Shaping a nanobody against the flagellar assembly protein FliW

The nanobody covered a patch of FliW, a flagellar assembly protein from Micrococcales, where strands and small helices presented nonpolar side chains between loops bearing acidic residues. All structures were modelled, and computation rather than experiment decided whether a change strengthened binding, weakened it or left it alone.

Target sequence, possibly a single domain of the protein: MSAVLDMKRSDFNTSVTFVQPLVGFGGYSDFALEPLDESGVLFSLSAVHETGPHMFLLDPAPFFPQYVPVADASVADILGTDTPRVLVIVTPGSDASEHTANLLAPVLVNPETGAAMQAVLEDDSWPLRAPFN

Starting nanobody: DVQLVESGGGLVQPGGSLRLSCAASGDTRSFFYIGWYRQAPGKQRELVATIFLSGIKRYADSVKGRFTISRDNAKNTVYLQMNSLRPEDTAVYYCNAGSLYIGGKFSEYWGQGTLVTVSS

Predicted starting complex, target first:
């Protein structure tokens, strides 16, 4: 079973715990999620452990209006919500034309508990390195 | 580095129109977004309008249908066309932009502000 995720959900926690590790970053589960702009579209995700990873996340809605993320139904049981906050990882480039977003594997957050996971979407045609237009 | 300079503020009667300009200089190719906030006396700063890197525009509900944000890439300038102005639109209007850089740095930029007064 699959569910279309609501990209317009705007509430979030500033502290998140990954119930499944981010790919490539096993051993880190506790992160700070902090907005970088006043409108709340760009975020810093930083492991609480000082030597842990740091990355950027963004709200995909104002950047990818055609994005329709559909996750496996097990995600609701794992996260404890069927309406998670949807964020995507941004990889910076040397300028805006080279920035990319991971639309295939969003980061999903339960806004009530801070439980988080990265989920690979059912539709694998979504790009791992989507350019911003 | 980036500088944002607003212009076009002034005194206008209710129902009038005004166009604000934000001239951007420096490394403007790294903007994720650029737009306008406003702050009225005794109130918190609030979003008015934003253009995102995608070209998508977002407006505050209070200005939808009356204000239009646009961008002239050749001039590195963003405009806010304000029509059907109301006394409630009286505020200092600030240009704001955010840039993401390789190496994990994010920078937010603000202009000095331009005063718009809507009064008879």
């Amino acid at each position: 079973m699959s569910a279309v995720l609501d990209m317009k959900r705007s509430d979030f926690n500033t502290s998140v715990t990954f119930v499944q590790p981010l790919v490539g970053f096993g051993g880190y589960s506790d992160f700070a999620l902090e907005p970088l702009d006043e409108s709340g579209v760009l975020f810093s995700l930083s492991a609480v452990h000082e030597t842990g990873p740091h990355m950027f996340l963004l709200d995909p809605a104002p950047f990818f209006p055609q994005y329709v993320p559909v996750a496996d139904a097990s995600v609701a049981d794992i996260l404890g919500t069927d309406t998670p906050r949807v964020l995507v990882i941004v990889t910076p480039g040397s300028d805006a034309s080279e920035h990319t977003a991971n639309l295939l594997a969003p980061v999903l957050v339960n806004p009530e508990t801070g439980a988080a996971m990265q989920a690979v979407l059912e539709d694998d045609s979504w790009p791992l390195r989507a350019p911003f237009n | 580095d980036v500088q944002l300079v607003e212009s076009g503020g002034g005194l206008v009667q209710p129902g009038g129109s005004l166009r604000l300009s934000c001239a951007a200089s420096g490394d403007t190719r790294s903007f994720f977004y650029i737009g306008w906030y406003r702050q009225a006396p005794g109130k918190q700063r609030e979003l008015v309008a934003t253009i995102f890197l995608s070209g998508i525009k977002r407006y505050a509900d209070s200005v939808k249908g009356r204000f239009t944000i646009s961008r002239d890439n050749a001039k590195n300038t963003v405009y806010l066309q304000m029509n059907s102005l109301r006394p409630e639109d009286t505020a200092v209007y600030y240009c704001n932009a955010g840039s993401l850089y390789i190496g994990g740095k994010f920078s937010e930029y603000w202009g000095q502000g331009t005063l718009v007064t809507v009064s008879s």

Residues are numbered sequentially along each chain, not by an antibody scheme. Each trial was made on, and compared with, the best design so far, called the parent sequence.

Trial 1 made the swap R29G in CDR1, which was predicted to be tolerated. The binder's Arg29 had formed a salt bridge with the target's Asp95 and a backbone hydrogen bond with its Ala96, whereas glycine only grazed Ala96. The charge pair apparently contributed little, as is common where water competes for both partners. The parent sequence was kept.

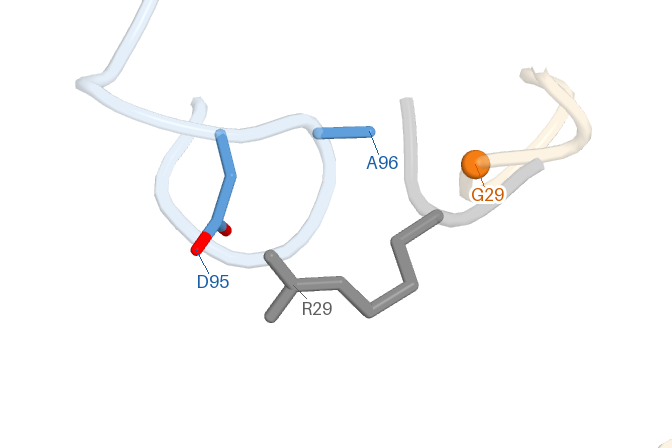
R29G near the target's Asp95 and Ala96, with the old side chain in gray, the new in orange and target residues in blue. Dashes in these pictures mark polar contacts in a single prediction; the description keeps to bonds found in a majority of the models.

In trial 2, F32Y in CDR1 was expected to reduce affinity. The binder's Phe32 had rested against the target's Phe63, His99 and Phe132. Tyrosine adds only a hydroxyl, which may have been hard to accommodate among these rings, but the variant could not be placed reliably enough to tell. It was set aside.

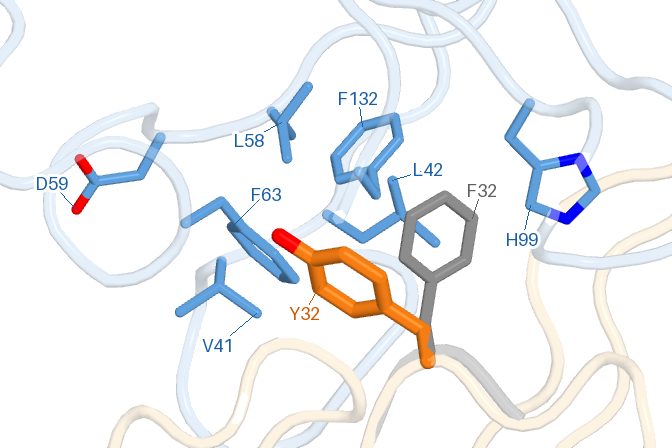
F32Y laid onto the earlier design's pose, near the target's Leu58, Phe63, His99 and Phe132.

Trial 3 introduced R29Y and left predicted binding about the same. Like glycine, tyrosine gave up the bonds to the target's Asp95 and Ala96 and merely brushed the latter. With a tiny residue and a bulky one both accepted, side chain identity seemed to matter little here. Arg29 stayed in the binder.

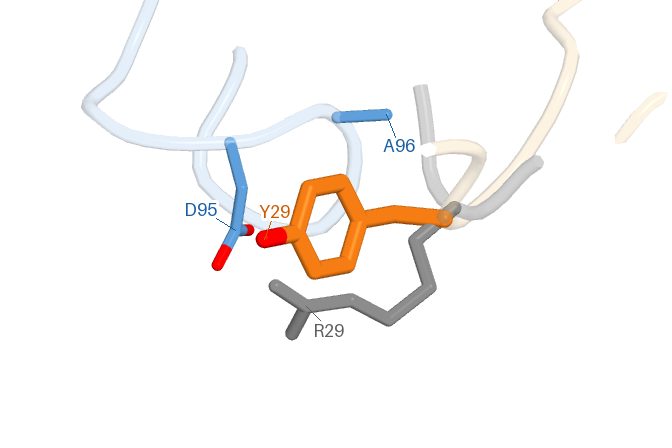
R29Y beside the target's Asp95 and Ala96.

Trial 4 combined L53F and R58V in CDR2, and predicted binding was much stronger. The binder's Leu53 had touched the target's Ala96 and Phe132, and phenylalanine reached His99 as well, plausibly because a broad ring filled the space better. The binder's Arg58 had lain against the target's Pro62, while valine met Ser39.

The nanobody also shifted. Its Phe32 left the target's Phe63 and Phe132 for Leu58, its Tyr33 reached the target's Leu42, and its Tyr37 gained a hydrogen bond to the backbone of the target's Glu38, which lost its salt bridge with the binder's Arg45. This trial could not divide the credit between the swaps, and both entered the parent sequence.

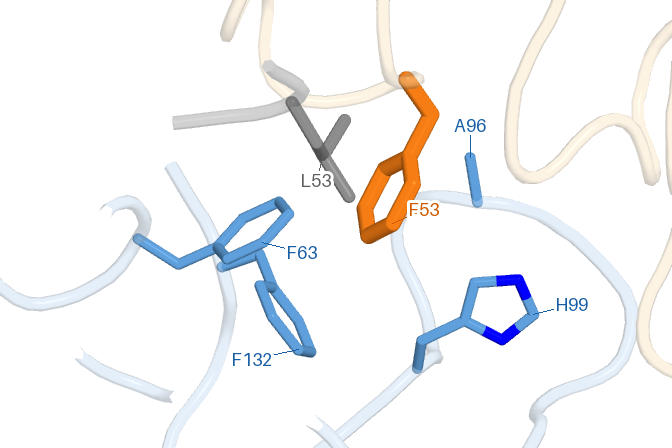
L53F among the target's Phe63, Ala96, His99 and Phe132.

Trial 5 paired Y33E with F52S, a combination predicted to be severely damaging. The binder's Tyr33 had packed against the target's Asp37 and Leu42, and its Phe52 against the target's Ser39, Val41 and Phe63. No dependable model of the complex emerged. Losing both rings, or placing a negative charge near Asp37, could have been responsible, and neither swap was kept.

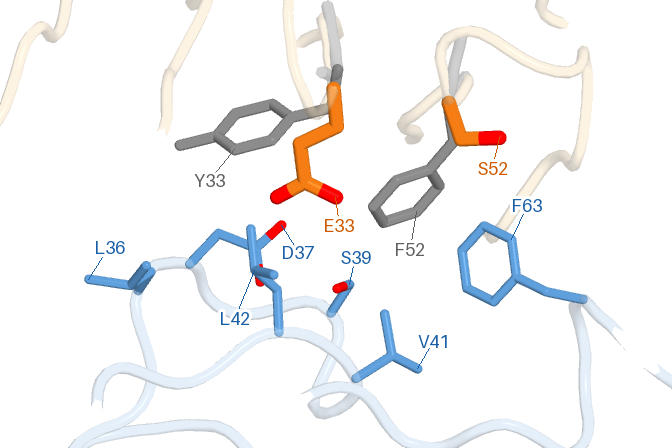
Y33E and F52S laid onto the earlier design's pose, near the target's Asp37, Val41, Leu42 and Phe63.

With F106G in CDR3, trial 6 was expected to reduce affinity sharply. The binder's Phe106 had covered the target's Leu36 and Phe56, nonpolar residues suited to an aromatic partner. Glycine has no side chain to bury and can also loosen a loop, though the variant's placement was too uncertain to confirm either effect. The parent sequence stood.

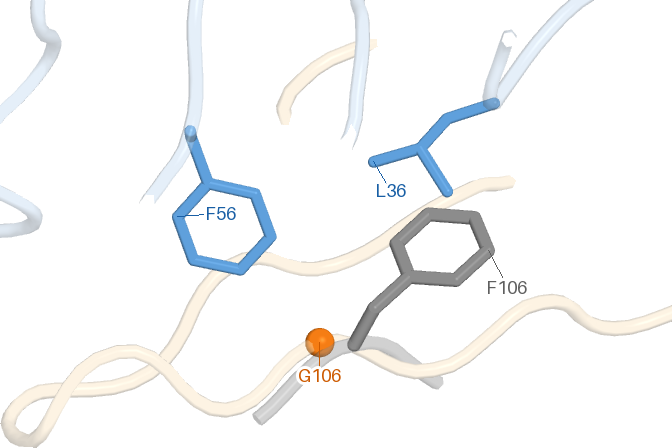
F106G beside the target's Leu36 and Phe56.

The swap in trial 7, I102P in CDR3, was predicted to be advantageous. The binder's Ile102 had packed on the target's Gly93, whereas proline only skimmed Pro92. As the nanobody shifted, its Phe32 lost the target's Leu58, and its Gly104 lost a backbone hydrogen bond to the target's His54. These contacts did not explain the gain. Pro102 was carried into the parent sequence.

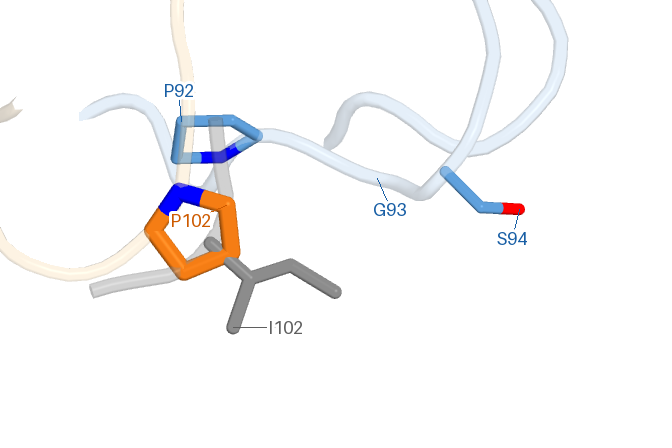
I102P next to the target's Pro92, Gly93 and Ser94.

Trial 8 brought together F52K and S54I in CDR2, and predicted binding was far weaker. The binder's Phe52 had lain on the target's Val41 and Phe63, while its Ser54 scarcely reached that phenylalanine. The variant gave no trustworthy binding geometry. A charged lysine would be a poor match for this greasy surface, but the isoleucine could have shared the blame. Both were dropped.

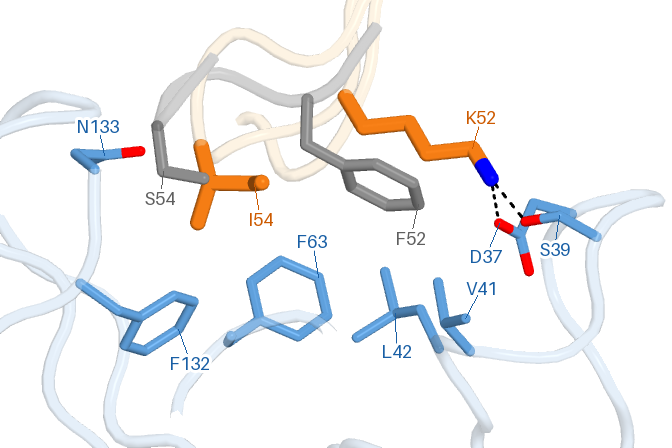
F52K and S54I near the target's Val41, Phe63 and Phe132.

In trial 9, F53T was predicted to be highly damaging and was not adopted. The binder's Phe53 had spanned the target's Ala96, His99 and Phe132, but threonine retained only Ala96. In the shifted complex, the binder's Phe32 exchanged the target's Val90 for Phe132. A short, partly polar side chain was probably unable to replace the ring.

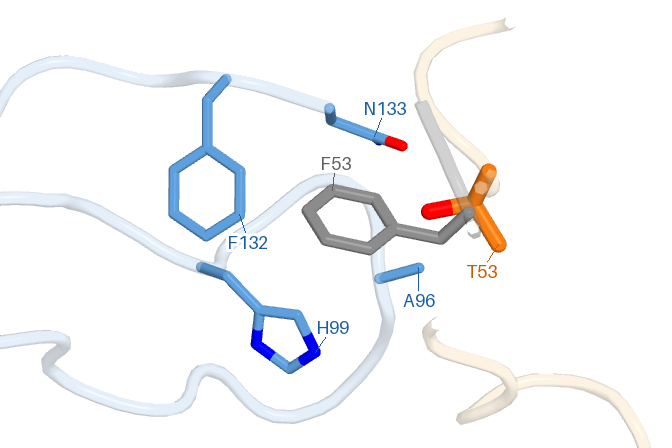
F53T with the target's Ala96, His99 and Phe132.

Trial 10 tested Y33A alone, which was expected to lower affinity greatly. Where the binder's Tyr33 had packed on the target's Asp37 and Leu42, alanine made no lasting contact. The nanobody moved, and although its Leu100 gained the target's His99, its Phe53 lost that histidine and its Phe32 lost the target's Val90. The tyrosine, which was retained, thus appeared to help seat its neighbours as well as bury surface itself.

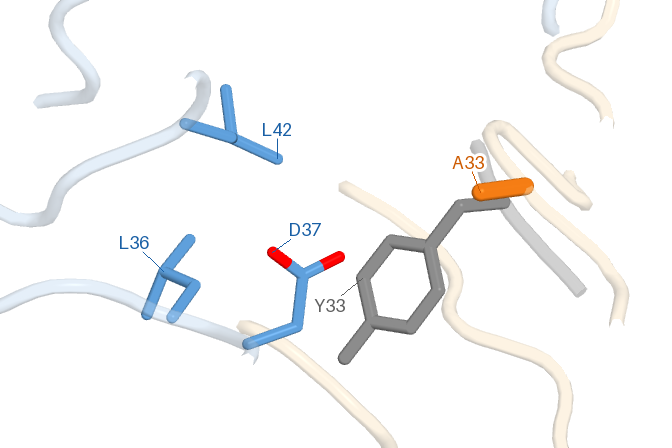
Y33A beside the target's Leu36, Asp37 and Leu42.

Trial 11 restored the starting residue through F53L, and predicted binding became much weaker. Leucine touched the target's Phe63 and Phe132 but missed Ala96 and His99. The binder's Phe32 returned to the target's Phe63 and Phe132, its Tyr33 lost the target's Leu42 while hydrogen bonding to Asp37, and its Tyr37 lost the bond to the target's Glu38 backbone.

Because the binder still carried Val58, this reversal isolated Phe53 and suggested that it had supplied much of the gain in trial 4. Hydrophobicity alone seemed insufficient without the ring's size and flat shape. Phe53 remained in the parent sequence.

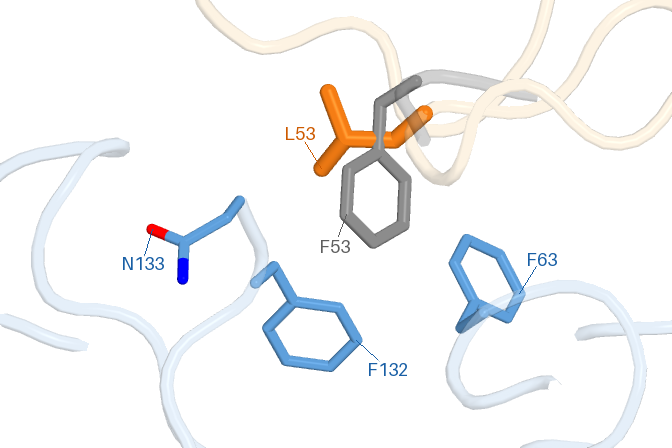
F53L near the target's Phe63, Phe132 and Asn133, with the old binder laid onto the new pose.

Trial 12 placed I56P in CDR2 and was expected to enhance affinity. Proline packed on the target's Pro62 and Phe63, just as isoleucine had. With a shift of the nanobody, its Phe32 regained the target's Leu58, and its Pro102 settled against the target's Pro92 and Gly93. Proline restricts the backbone, so the benefit may have come from loop shape and better seating elsewhere. The variant became the parent sequence.

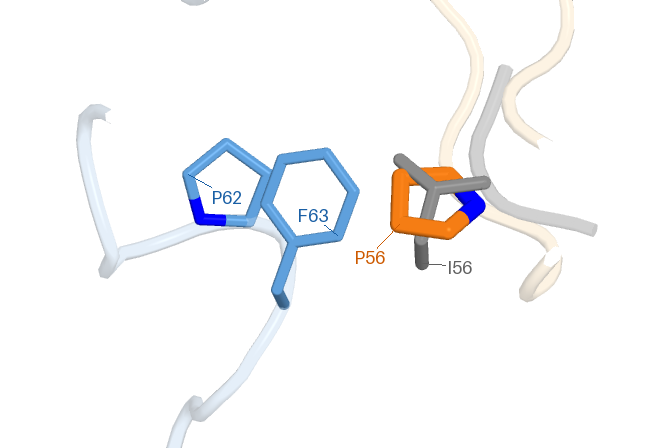
I56P against the target's Pro62 and Phe63.

For F53Y with S54I, in trial 13, predicted binding was weaker. Tyrosine kept the target's Ala96 and reached Ser97, but lost His99 and Phe132. Isoleucine extended the serine's contact with the target's Phe132 to Phe63 and Asn133, while the binder's Gly104 lost the bond to the target's His54 that it had by then recovered. Either the hydroxyl or the bulkier neighbour could have displaced the ring, and the pair was discarded.

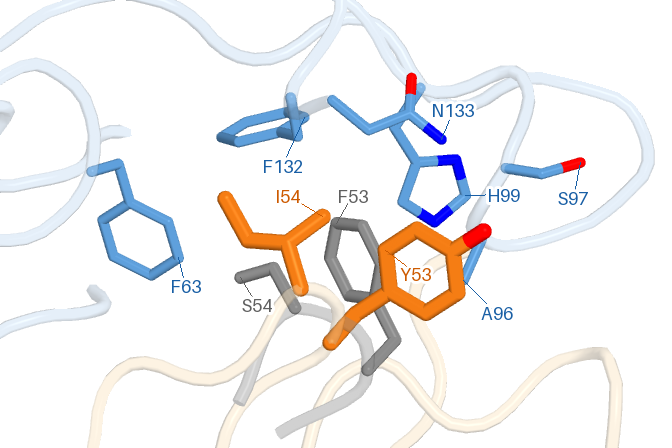
F53Y and S54I among the target's Phe63, Ala96, Ser97, His99, Phe132 and Asn133.

Trial 14 joined S30L in CDR1 to P102F in CDR3, and the pair was predicted to be tolerated. Leucine packed on the target's Ser94 and Asp95, which serine had only brushed. Phenylalanine barely reached the target's Pro92 and lacked the proline's contact with Gly93, and the binder's Gly104 lost its bond to the target's His54. The effects were either small or offsetting, and the parent sequence was unchanged.

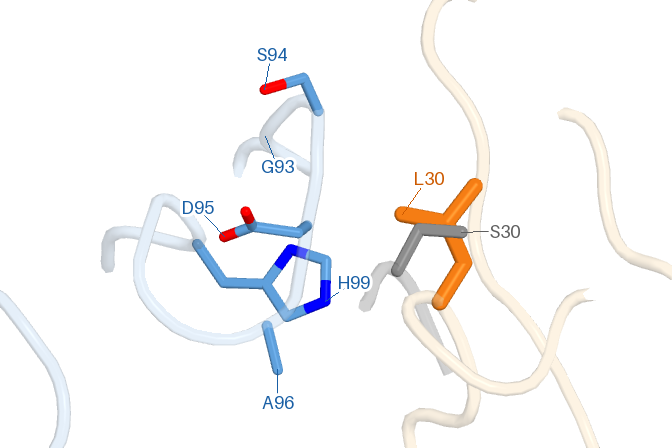
S30L beside the target's Ser94, Asp95, Ala96 and His99.

In trial 15, F32L and Y33N together were predicted to be damaging. The binder's Phe32 had nestled among the target's Leu42, Leu58, Val90, His99 and Phe132, whereas leucine touched just Leu42 and Asn133. The new asparagine lost the target's Leu42 and hardly met Asp37. The binder's Phe31 and Ser54 gained hydrogen bonds at the target's C terminus, but its Phe53 lost Ala96, His99 and Phe132 of the target. The new bonds apparently could not repay the lost aromatic packing, and neither swap was retained.

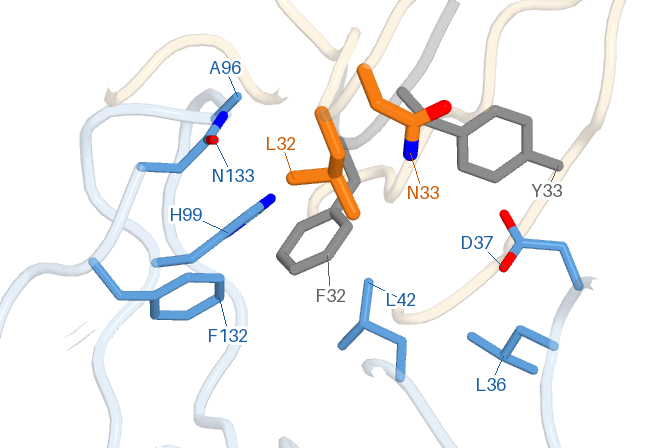
F32L and Y33N near the target's Asp37, Leu42, His99, Phe132 and Asn133.

Trial 16, comprising R29F and F106T, was expected to reduce affinity. The new phenylalanine lost the arginine's backbone bond to the target's Ala96. Threonine still touched the target's Leu36 and Phe56, yet the binder's Tyr33 lost the target's Asp37, and its Phe53 lost the target's His99 and Phe132. Since the binder had accepted other residues at position 29, the smaller side chain at 106 was the likelier cause, though it was not tested alone. Both swaps were left behind.

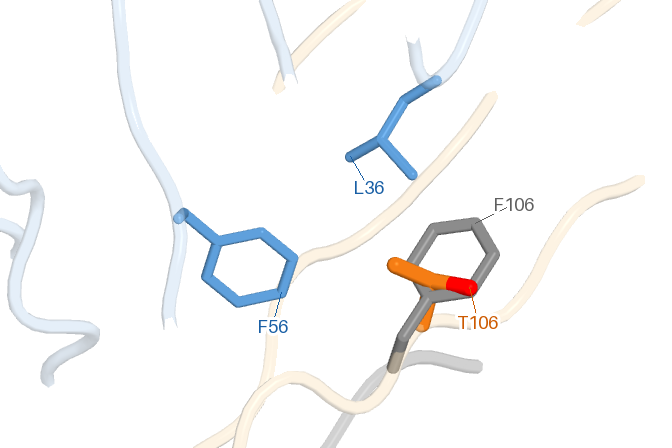
F106T against the target's Leu36 and Phe56.

Trial 17 made the single swap P102N, with no appreciable change in predicted binding. Asparagine only skimmed the target's Pro92, where proline had packed on Pro92 and Gly93, and the binder's Gly104 again lost its bond to the target's His54. Those contacts therefore seemed dispensable, and the gain in trial 7 may have owed more to removing isoleucine than to adding proline. Pro102 was kept.

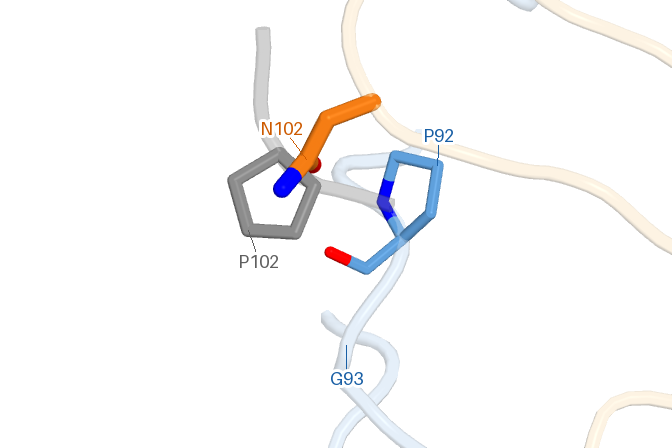
P102N beside the target's Pro92 and Gly93.

Trial 18 combined S30M with F32L, and predicted binding was far weaker. Methionine packed on the target's Ser94 and Asp95, as leucine had in trial 14. The binder's Leu32 kept the target's Leu42 and His99 and gained Asn133, but lost Leu58, Val90 and Phe132. As in trial 15, the binder's Phe53 lost its packing despite new hydrogen bonds nearby. This recurrence pointed to the shared F32L swap, without isolating it, and the variant was not adopted.

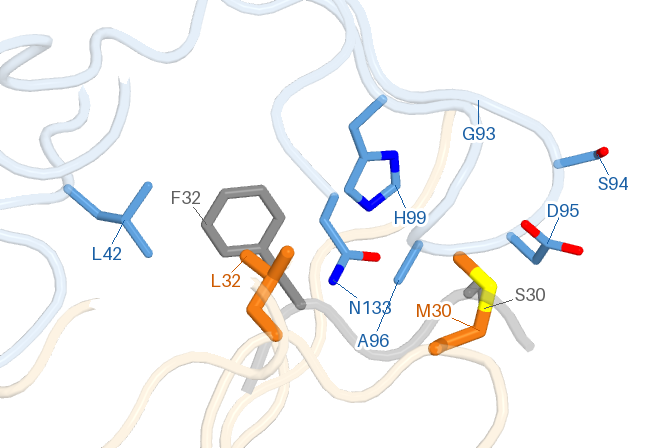
F32L and S30M near the target's Leu42, Ser94, Asp95, His99 and Asn133.

The best design overall was the parent sequence established in trial 12, carrying L53F, I56P, R58V and I102P. Its interface was modelled with confidence, and its predicted binding was much stronger than that of the starting nanobody.

Final nanobody: DVQLVESGGGLVQPGGSLRLSCAASGDTRSFFYIGWYRQAPGKQRELVATIFFSGPKVYADSVKGRFTISRDNAKNTVYLQMNSLRPEDTAVYYCNAGSLYPGGKFSEYWGQGTLVTVSS

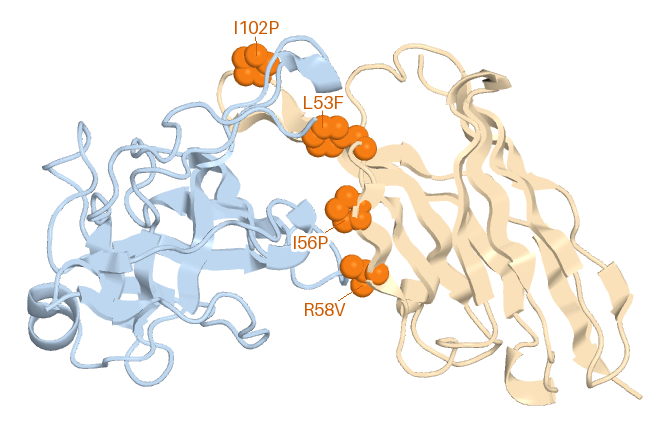
The whole final complex, with the target in pale blue, the binder in pale orange and the side chains that differ from the start as orange spheres.

Taken together, the predictions favored a binder that met FliW with a set of aromatic rings. The clearest preferences were for phenylalanine at binder position 53, against the target's Ala96, His99 and Phe132; tyrosine at 33, against its Asp37 and Leu42; and phenylalanine at 106, over its Leu36 and Phe56. They also favored the binder's Phe32, reaching the target's Leu42, Leu58 and Val90, and its Phe52, on the target's Val41 and Phe63, although the latter was only ever changed alongside another residue.

Around this core, the models preferred proline to isoleucine at binder positions 56 and 102, though asparagine served about as well at 102, and they were indifferent to the salt bridge from position 29. They argued against shrinking the central rings, replacing them with charged residues, adding a hydroxyl at binder position 32 and possibly 53, or trading aromatic packing for hydrogen bonds at the edge of the site.